Editing a minibinder against OBP9

The target is OBP9 from Syrphini, possibly a single domain of it: MKIYIILALVALTSAAEWKRKTMDEWSQIHRACDQRYKVSEELIEKAKVEKYPPKEVFEVALCVLRDSEVWNDATGFSVDRLMISMNTVATRGNINKKFLRDTLESCADNNSDGSTPLDWAYRCFKCFKDNEKFFKVLREARFFDEQSSDYVDSKE

The starting minibinder is: SDEELEELMEEFEEMIEEMKEMVEESESLDEDDKEFMMDLLDEMEEAAKEAMEDEDVDEEEVKNLIQDLMFLLNFLGIFFFGPVAAPQ

This is the structural model for those sequences.
Amino acid sequence: MKIYIILALVALTSAAEWKRKTMDEWSQIHRACDQRYKVSEELIEKAKVEKYPPKEVFEVALCVLRDSEVWNDATGFSVDRLMISMNTVATRGNINKKFLRDTLESCADNNSDGSTPLDWAYRCFKCFKDNEKFFKVLREARFFDEQSSDYVDSKE
Amino acid sequence: SDEELEELMEEFEEMIEEMKEMVEESESLDEDDKEFMMDLLDEMEEAAKEAMEDEDVDEEEVKNLIQDLMFLLNFLGIFFFGPVAAPQ
Repeated sequence: MKIYIILALVALTSAAEWKRKTMDEWSQIHRACDQRYKVSEELIEKAKVEKYPPKEVFEVALCVLRDSEVWNDATGFSVDRLMISMNTVATRGNINKKFLRDTLESCADNNSDGSTPLDWAYRCFKCFKDNEKFFKVLREARFFDEQSSDYVDSKE
Repeated sequence: SDEELEELMEEFEEMIEEMKEMVEESESLDEDDKEFMMDLLDEMEEAAKEAMEDEDVDEEEVKNLIQDLMFLLNFLGIFFFGPVAAPQ
């Protein structure tokens, strides 16, 4: 009895700890998504010059976000998993993690309007791209520089 | 191994160069944003090089750093350029 309870607790803890994809997994996901959607060169060229890529181009991004498990069609962007994915960089860059999380949460809406997954993800993406606070966090980061004190970690 | 780490660093440097080309070719970024991105990309590459040369940082820590920097590059590519404009 007691050993089964311990094993169940270990299993639950392991299932609760999500890990980002490795670079090999990430590369396989990108390749598979590129092959699945095969966006024309004309649309790729439009994506290079327009503020937002055409939605057909963004479908490739959504495929990658789904398969990397940071997006789910029922629940949206996972800020928790984005924070996990950026943890080492945020720590070593002395980025304020609360500020980063709050910034990511400002754009990861809950789809109260009932949009399709594509429209929902596209809306979030445009919010991220336009987010002045997100760029401010990256601008003030100094990788491996202890003097990036303007964004002092309030809880760590 | 040293060989595995050097291959990872070479892949990272290629990703950095591809991102720099996309930044320079972008028509959606103004000059201040381009300068910021170029500086950020240089800092990321220098951070990886310093970690590889630091005898106090073990090989696994350097590998984890480079992989997390590669993730950040991919994420920045999505948010700045869209994934098809990101490095292939």

All structures and outcomes here come from computed predictions, not from experiments.

The first mutant is p.Leu65Val/p.Phe80Tyr, which is predicted to bind much like the starting design, our initial baseline. In the binder's third helix, the shorter Val65 still reaches target Arg92 but loses Phe144. Tyr80 keeps the backbone hydrogen bond to target Lys129 and the packing against Phe135, so an added hydroxyl seems tolerable. The baseline stays.

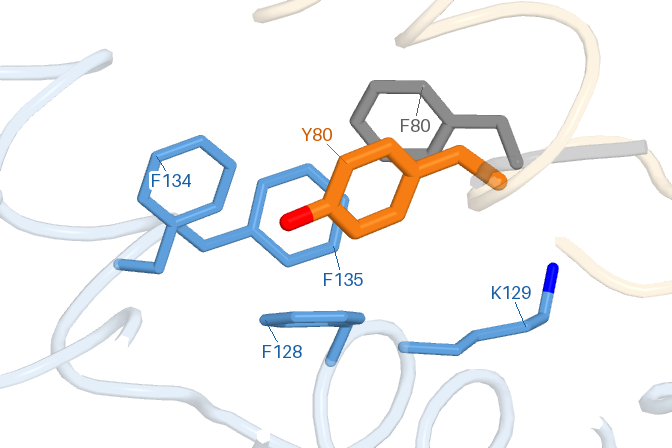
The p.Phe80Tyr edit beside target Lys129 and Phe135, with the old side chain gray, the new one orange and target residues blue. Only one of the repeated predictions is pictured each time, with dashes for its possible hydrogen bonds; the text goes by what most predictions agree on, which may be fewer bonds.

The p.Ser26Glu/p.Ala47Val mutant is modelled to bind about as tightly as the baseline. Binder Glu26, in a loop, only grazes target Lys48 and Glu50, forming no salt bridge. Val47, in the second helix, loses alanine's faint contact with target Phe143 and Phe144. Neither edit is kept.

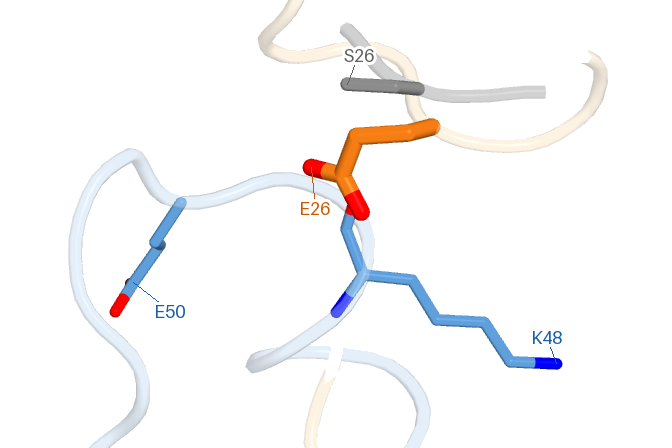
The p.Ser26Glu edit with target Lys48 and Glu50.

For p.Asp68Asn/p.Leu69Phe, the predicted effect is reduced affinity, and the mutant cannot be placed reliably on the target. In the baseline's third helix, Asp68 forms a salt bridge with target Arg20 and a hydrogen bond to Thr88, while Leu69 rests against target Val89. Lost charge or added bulk could be responsible. We discard both edits.

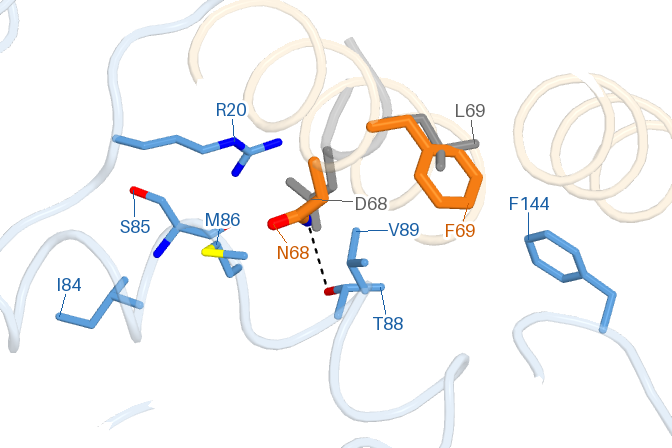
The p.Asp68Asn/p.Leu69Phe edits near target Arg20, Thr88 and Val89.

My read of the prediction for p.Phe75Asn/p.Phe80Gln is a probable loss in affinity, again with an uncertain binding position. The original rings lie against target Leu82 and Phe134 (from binder 75) and Phe135 (from binder 80). Small polar amides are presumably poor partners for this greasy surface. The baseline is unchanged.

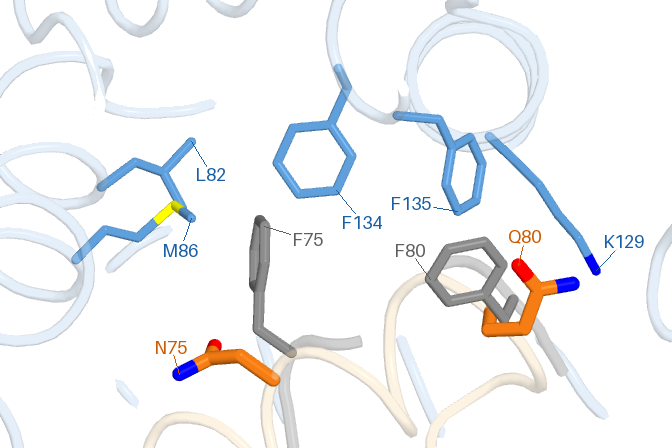
The p.Phe75Asn/p.Phe80Gln edits near target Leu82, Phe134 and Phe135.

On this prediction, p.Ser28His/p.Val84Trp would make little difference to binding. Both sit in binder loops. His28 settles against target Val49, Glu50 and Lys51, where serine made only glancing contact, and Trp84 adds target Val57 to Ile44. Losses elsewhere, including binder Phe71 against target Met86, may offset this. Neither edit is adopted.

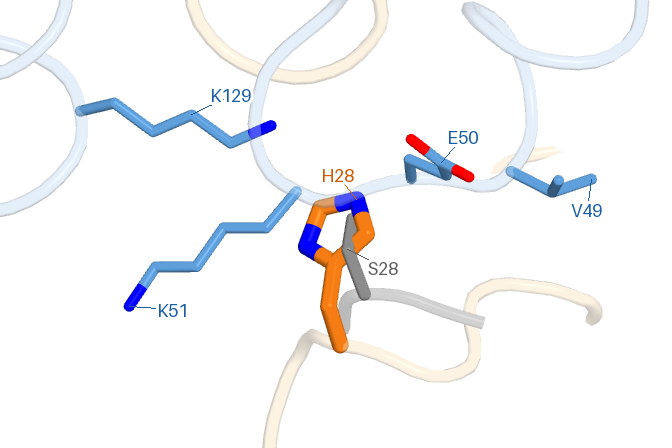
The p.Ser28His edit with target Val49, Glu50, Lys51 and Lys129.

With p.Phe36His/p.Gln67Met/p.Ile78Val, the complex is expected to hold about as tightly as the baseline. Binder His36, in the second helix, keeps target Arg139 but loses Leu138. Met67 gives up glutamine's packing on target Met23, while Val78 picks up target Ala61. These exchanges may cancel, and the baseline stands.

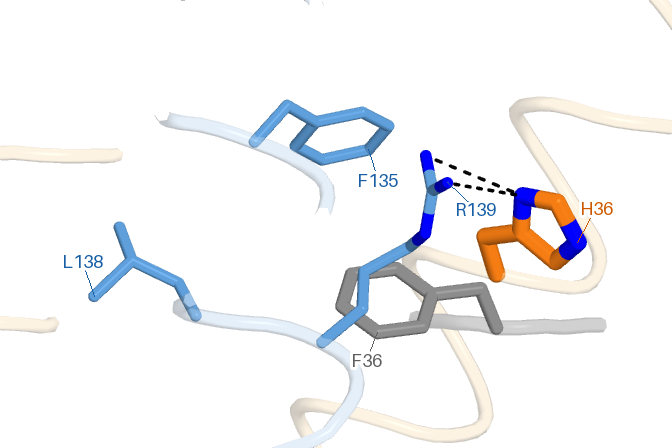
The p.Phe36His edit with target Phe135, Leu138 and Arg139.

The p.Leu40Met/p.Gln67Ser/p.Ile78Leu mutant is predicted to be affinity-neutral. Binder Met40, in the second helix, reaches target Phe143, which leucine does not, and Leu78 nestles against target Trp26, Ala61 and Val64. However, Ser67 hardly reaches target Met23, and binder Phe71 and Phe75 lose some packing. New hydrophobic contact need not be a net gain, and we keep the baseline.

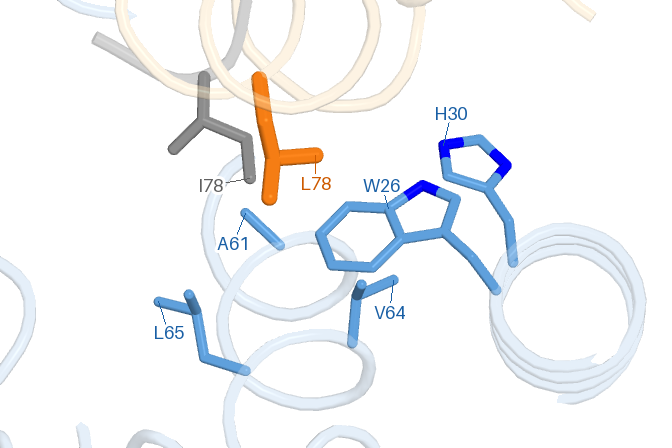
The p.Ile78Leu edit with target Trp26, Ala61 and Val64.

For p.Ser28Lys/p.Phe79Met, the prediction suggests no real difference. Binder Lys28 hydrogen-bonds to the target backbone at Ala47 and Glu50. Flexible Met79, in the third helix, keeps the ring's partners, target Phe125 and Phe128, and spreads to Lys129, Phe134 and Phe135. Perhaps in exchange, binder Phe80 loses its backbone hydrogen bond to target Lys129. These edits are dropped.

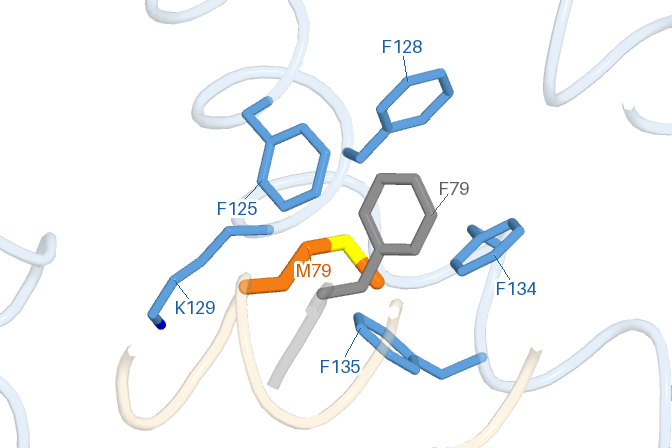
The p.Phe79Met edit among target Phe125, Phe128, Lys129, Phe134 and Phe135.

On this prediction, p.Leu40Phe/p.Leu65Phe would make binding stronger. Binder Phe40 meets target Phe143, while Phe65 keeps target Arg92 and trades Phe144 for Thr88 and Val89. Binder Asn64 also gains a hydrogen bond to target Arg20. Broad rings plausibly cover these surfaces better than leucine, though we cannot credit either alone. This becomes the baseline.

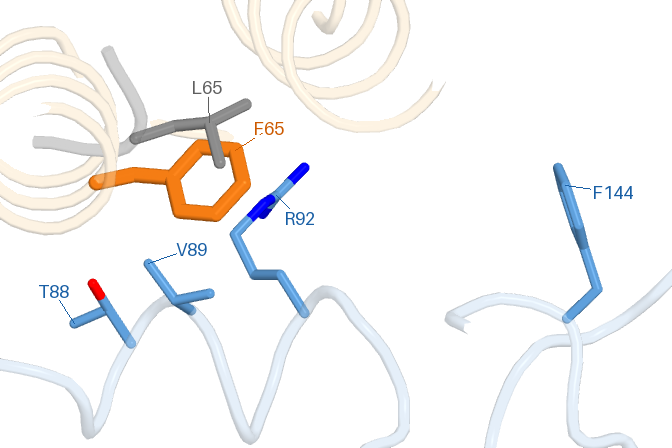
The p.Leu65Phe edit with target Thr88, Val89, Arg92 and Phe144.

The p.Ala51Val/p.Asp68Ser mutant is computed to bind about as tightly as this new baseline. Binder Val51, in the second helix, makes fuller contact with target Arg92. Ser68 loses the salt bridge but hydrogen-bonds to target Arg20, Thr88 and the Ser85 backbone. A charge at binder 68 therefore seems dispensable if suitable hydrogen bonds remain. The baseline stays.

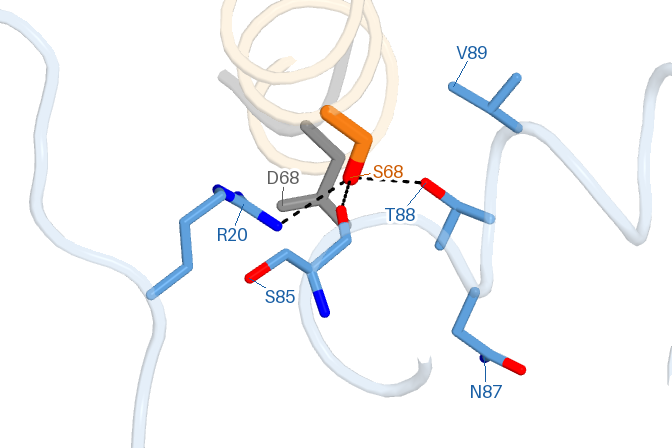
The p.Asp68Ser edit with target Arg20, Ser85 and Thr88.

The predicted label for p.Val57Met/p.Leu72Phe is affinity-neutral. Both positions begin with only slight target contact. Met57, in a binder loop, now leans on target Arg92, and Phe72, in the third helix, on target Met86, Val89 and Leu138. The binder shifts, however, and its Asn64 lets go of target Arg20, possibly cancelling the benefit. Neither edit is retained.

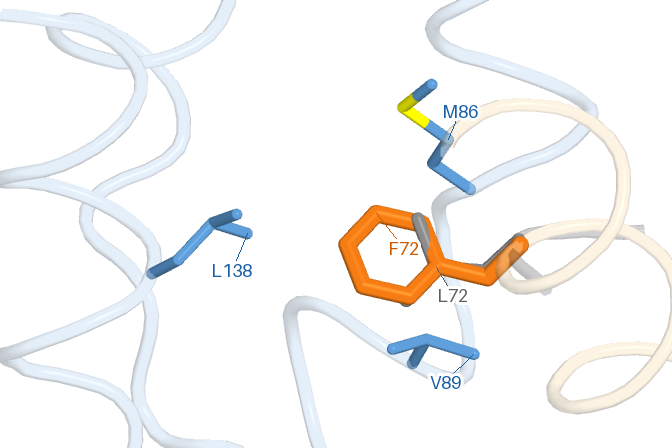
The p.Leu72Phe edit with target Met86, Val89 and Leu138.

I read the prediction for p.Asp32Leu/p.Phe40Met/p.Phe79Tyr as a likely loss in affinity. In the binder's second helix, Leu32 loses a marginal contact with target Arg139, and Met40 exchanges target Phe143 for Leu138. Tyr79 brings a hydroxyl among target Phe77, Phe125 and Phe128. Losing the ring at 40 or burying a polar group at 79 could be costly. The mutant is set aside.

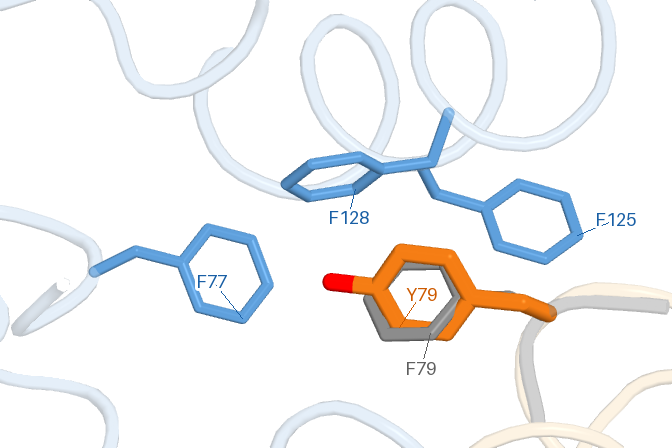
The p.Phe79Tyr edit with target Phe77, Phe125 and Phe128.

By this prediction, p.Phe71Leu/p.Leu72Phe/p.Phe75Leu would leave binding essentially unchanged. As the binder shifts, Leu71 retains target Trp26 and Ser85, Leu75 retains Met86, and both lose target Leu82. Binder Phe72 gains packing against target Met86 and Val89. Hydrophobic bulk can apparently be redistributed along this face of the third helix. We stay with the baseline.

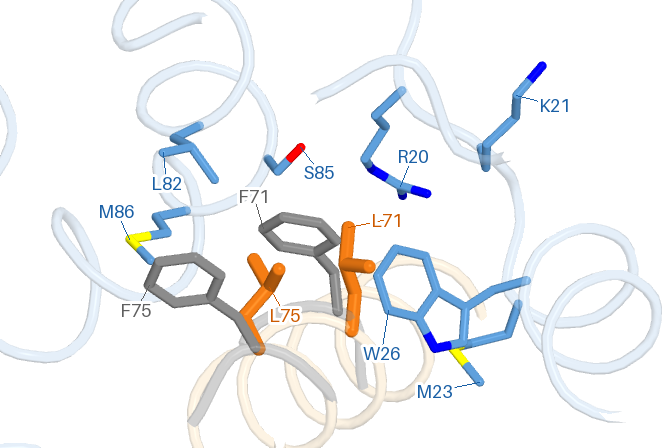
The p.Phe71Leu/p.Phe75Leu edits near target Trp26, Leu82, Ser85 and Met86.

The p.Glu43Ser/p.Asp68Val/p.Phe79Met mutant is modelled to bind less tightly than the baseline. Binder Ser43, in the second helix, largely withdraws from target Phe143, and Met79 swaps target Phe125 for Phe134 as the binder moves. Val68 lies against target Arg20 and Thr88 but cannot form side-chain hydrogen bonds. Since an earlier Met79 mutant was neutral, Val68 is a reasonable, unproven suspect. None is kept.

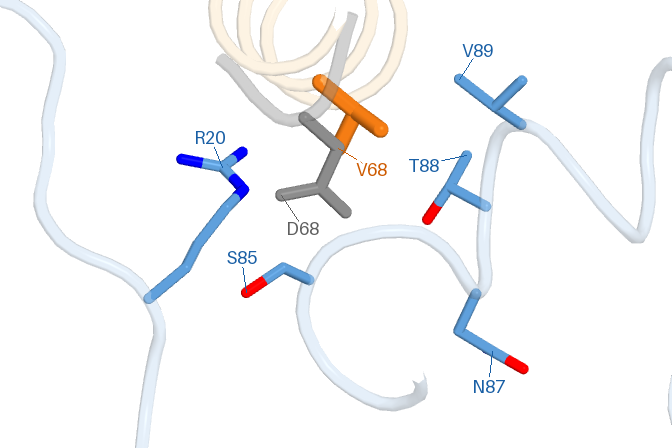
The p.Asp68Val edit with target Arg20, Thr88 and Val89.

The prediction marks p.Asp54Gly/p.Leu69Trp as affinity-reducing. Gly54, in a binder loop, loses a faint contact with target Arg92. Trp69 finds only leucine's existing partner, target Val89, while binder Asn64 and Asp68 lose packing against target Arg20. Both mutants with a ring at 69 fare worse, suggesting limited room, though each carries another edit. The baseline stays.

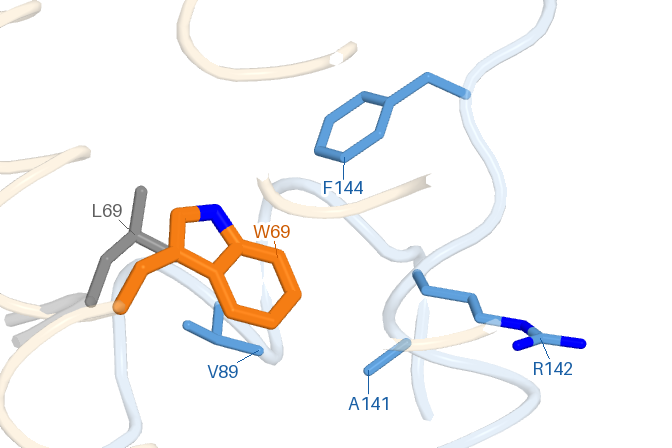
The p.Leu69Trp edit with target Val89, Ala141, Arg142 and Phe144.

My read of the prediction for p.Asn64Glu/p.Pro83Ile is a large gain in affinity. Surprisingly, binder Glu64 loses asparagine's hydrogen bond to target Arg20 and has no stable partner. Ile83, in the final loop, leaves target Val57, Val60 and Ala61 for Lys48. The binder repositions, bringing its Met22 against target Lys48 and its Ser28 to target Lys51 and Lys129. Removing proline's rigidity may permit a better fit, but the contacts hardly explain so large a gain. This is the new baseline.

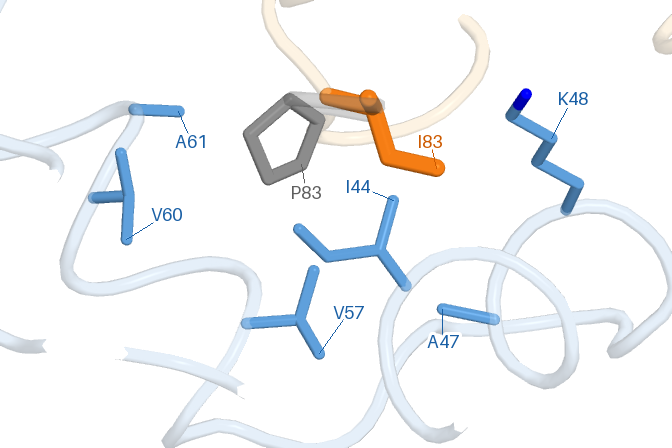
The p.Pro83Ile edit near target Lys48, Val57, Val60 and Ala61.

On this prediction, p.Glu25Val/p.Ser28Asp/p.Gln67Glu would strengthen binding. Binder Val25, in the first helix, presses against target Lys48 and Val49, where glutamate only brushed Val49. Asp28 upgrades serine's hydrogen bond with target Lys129 to a salt bridge, and Glu67 stays against target Met23. An acid between target Lys51 and Lys129 plausibly helps, given the neutral outcomes with histidine and lysine on an earlier baseline. All three edits carry forward.

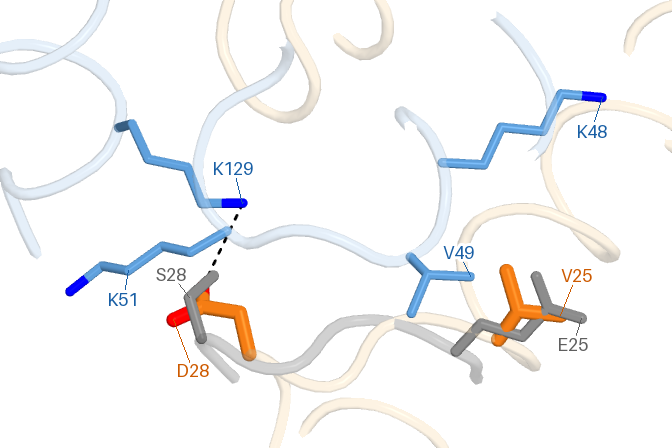
The p.Glu25Val/p.Ser28Asp edits with target Lys48, Val49, Lys51 and Lys129.

The p.Asn74Gln/p.Phe79Val mutant is predicted to bind more tightly than the baseline. Binder Gln74 keeps asparagine's contact with target Trp26. The smaller Val79 retains target Phe128 and exchanges Phe77 and Leu82 for Lys129 and Phe134. Binder Ala47 and Glu50 also reach target Phe143 and Phe144, respectively. A compact side chain at 79 may let the binder seat better, although its effect is not isolated. Both edits are kept.

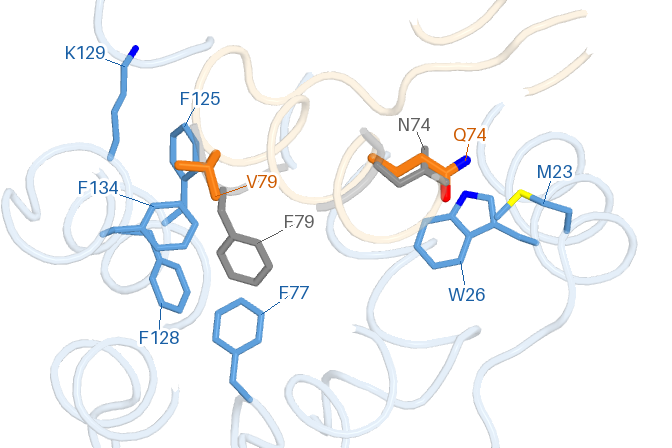
The p.Asn74Gln/p.Phe79Val edits near target Trp26, Phe128, Lys129 and Phe134.

This last mutant is the best overall, with a confidently modelled interface and predicted binding far stronger than at the start. It carries p.Glu25Val/p.Ser28Asp/p.Leu40Phe/p.Asn64Glu/p.Leu65Phe/p.Gln67Glu/p.Asn74Gln/p.Phe79Val/p.Pro83Ile.

Its sequence is: SDEELEELMEEFEEMIEEMKEMVEVSEDLDEDDKEFMMDFLDEMEEAAKEAMEDEDVDEEEVKEFIEDLMFLLQFLGIVFFGIVAAPQ

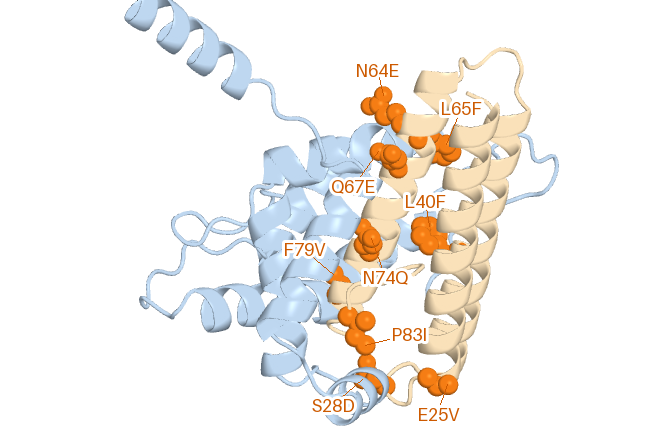
The final complex, with the target pale blue, the binder pale orange and side chains that differ from the start as orange spheres.

The predictions favor a hydrophobic face on the binder's third helix. Binder 71 and 75 suit phenylalanine, or leucine alongside Phe72, against target Trp26, Leu82 and Met86. Binder 79 does well as a compact valine beside target Phe128 and Phe134, and 80 as an aromatic against target Phe135. The favored design also places rings at binder 40, against target Phe143, and 65, against target Thr88, Val89 and Arg92.

Around this core, the predictions favor acids facing the target's basic residues: binder Asp28 with target Lys129, and binder Glu67 and Asp68 with target Arg20, although serine can serve at 68. The largest predicted gain pairs binder Glu64 with Ile83 in place of proline.

They disfavor polar amides at binder 75 and 80 together, large rings at 69, and valine or asparagine at 68, and they cast doubt on tyrosine at 79. Each of these lessons comes from combined edits, so it remains an inference.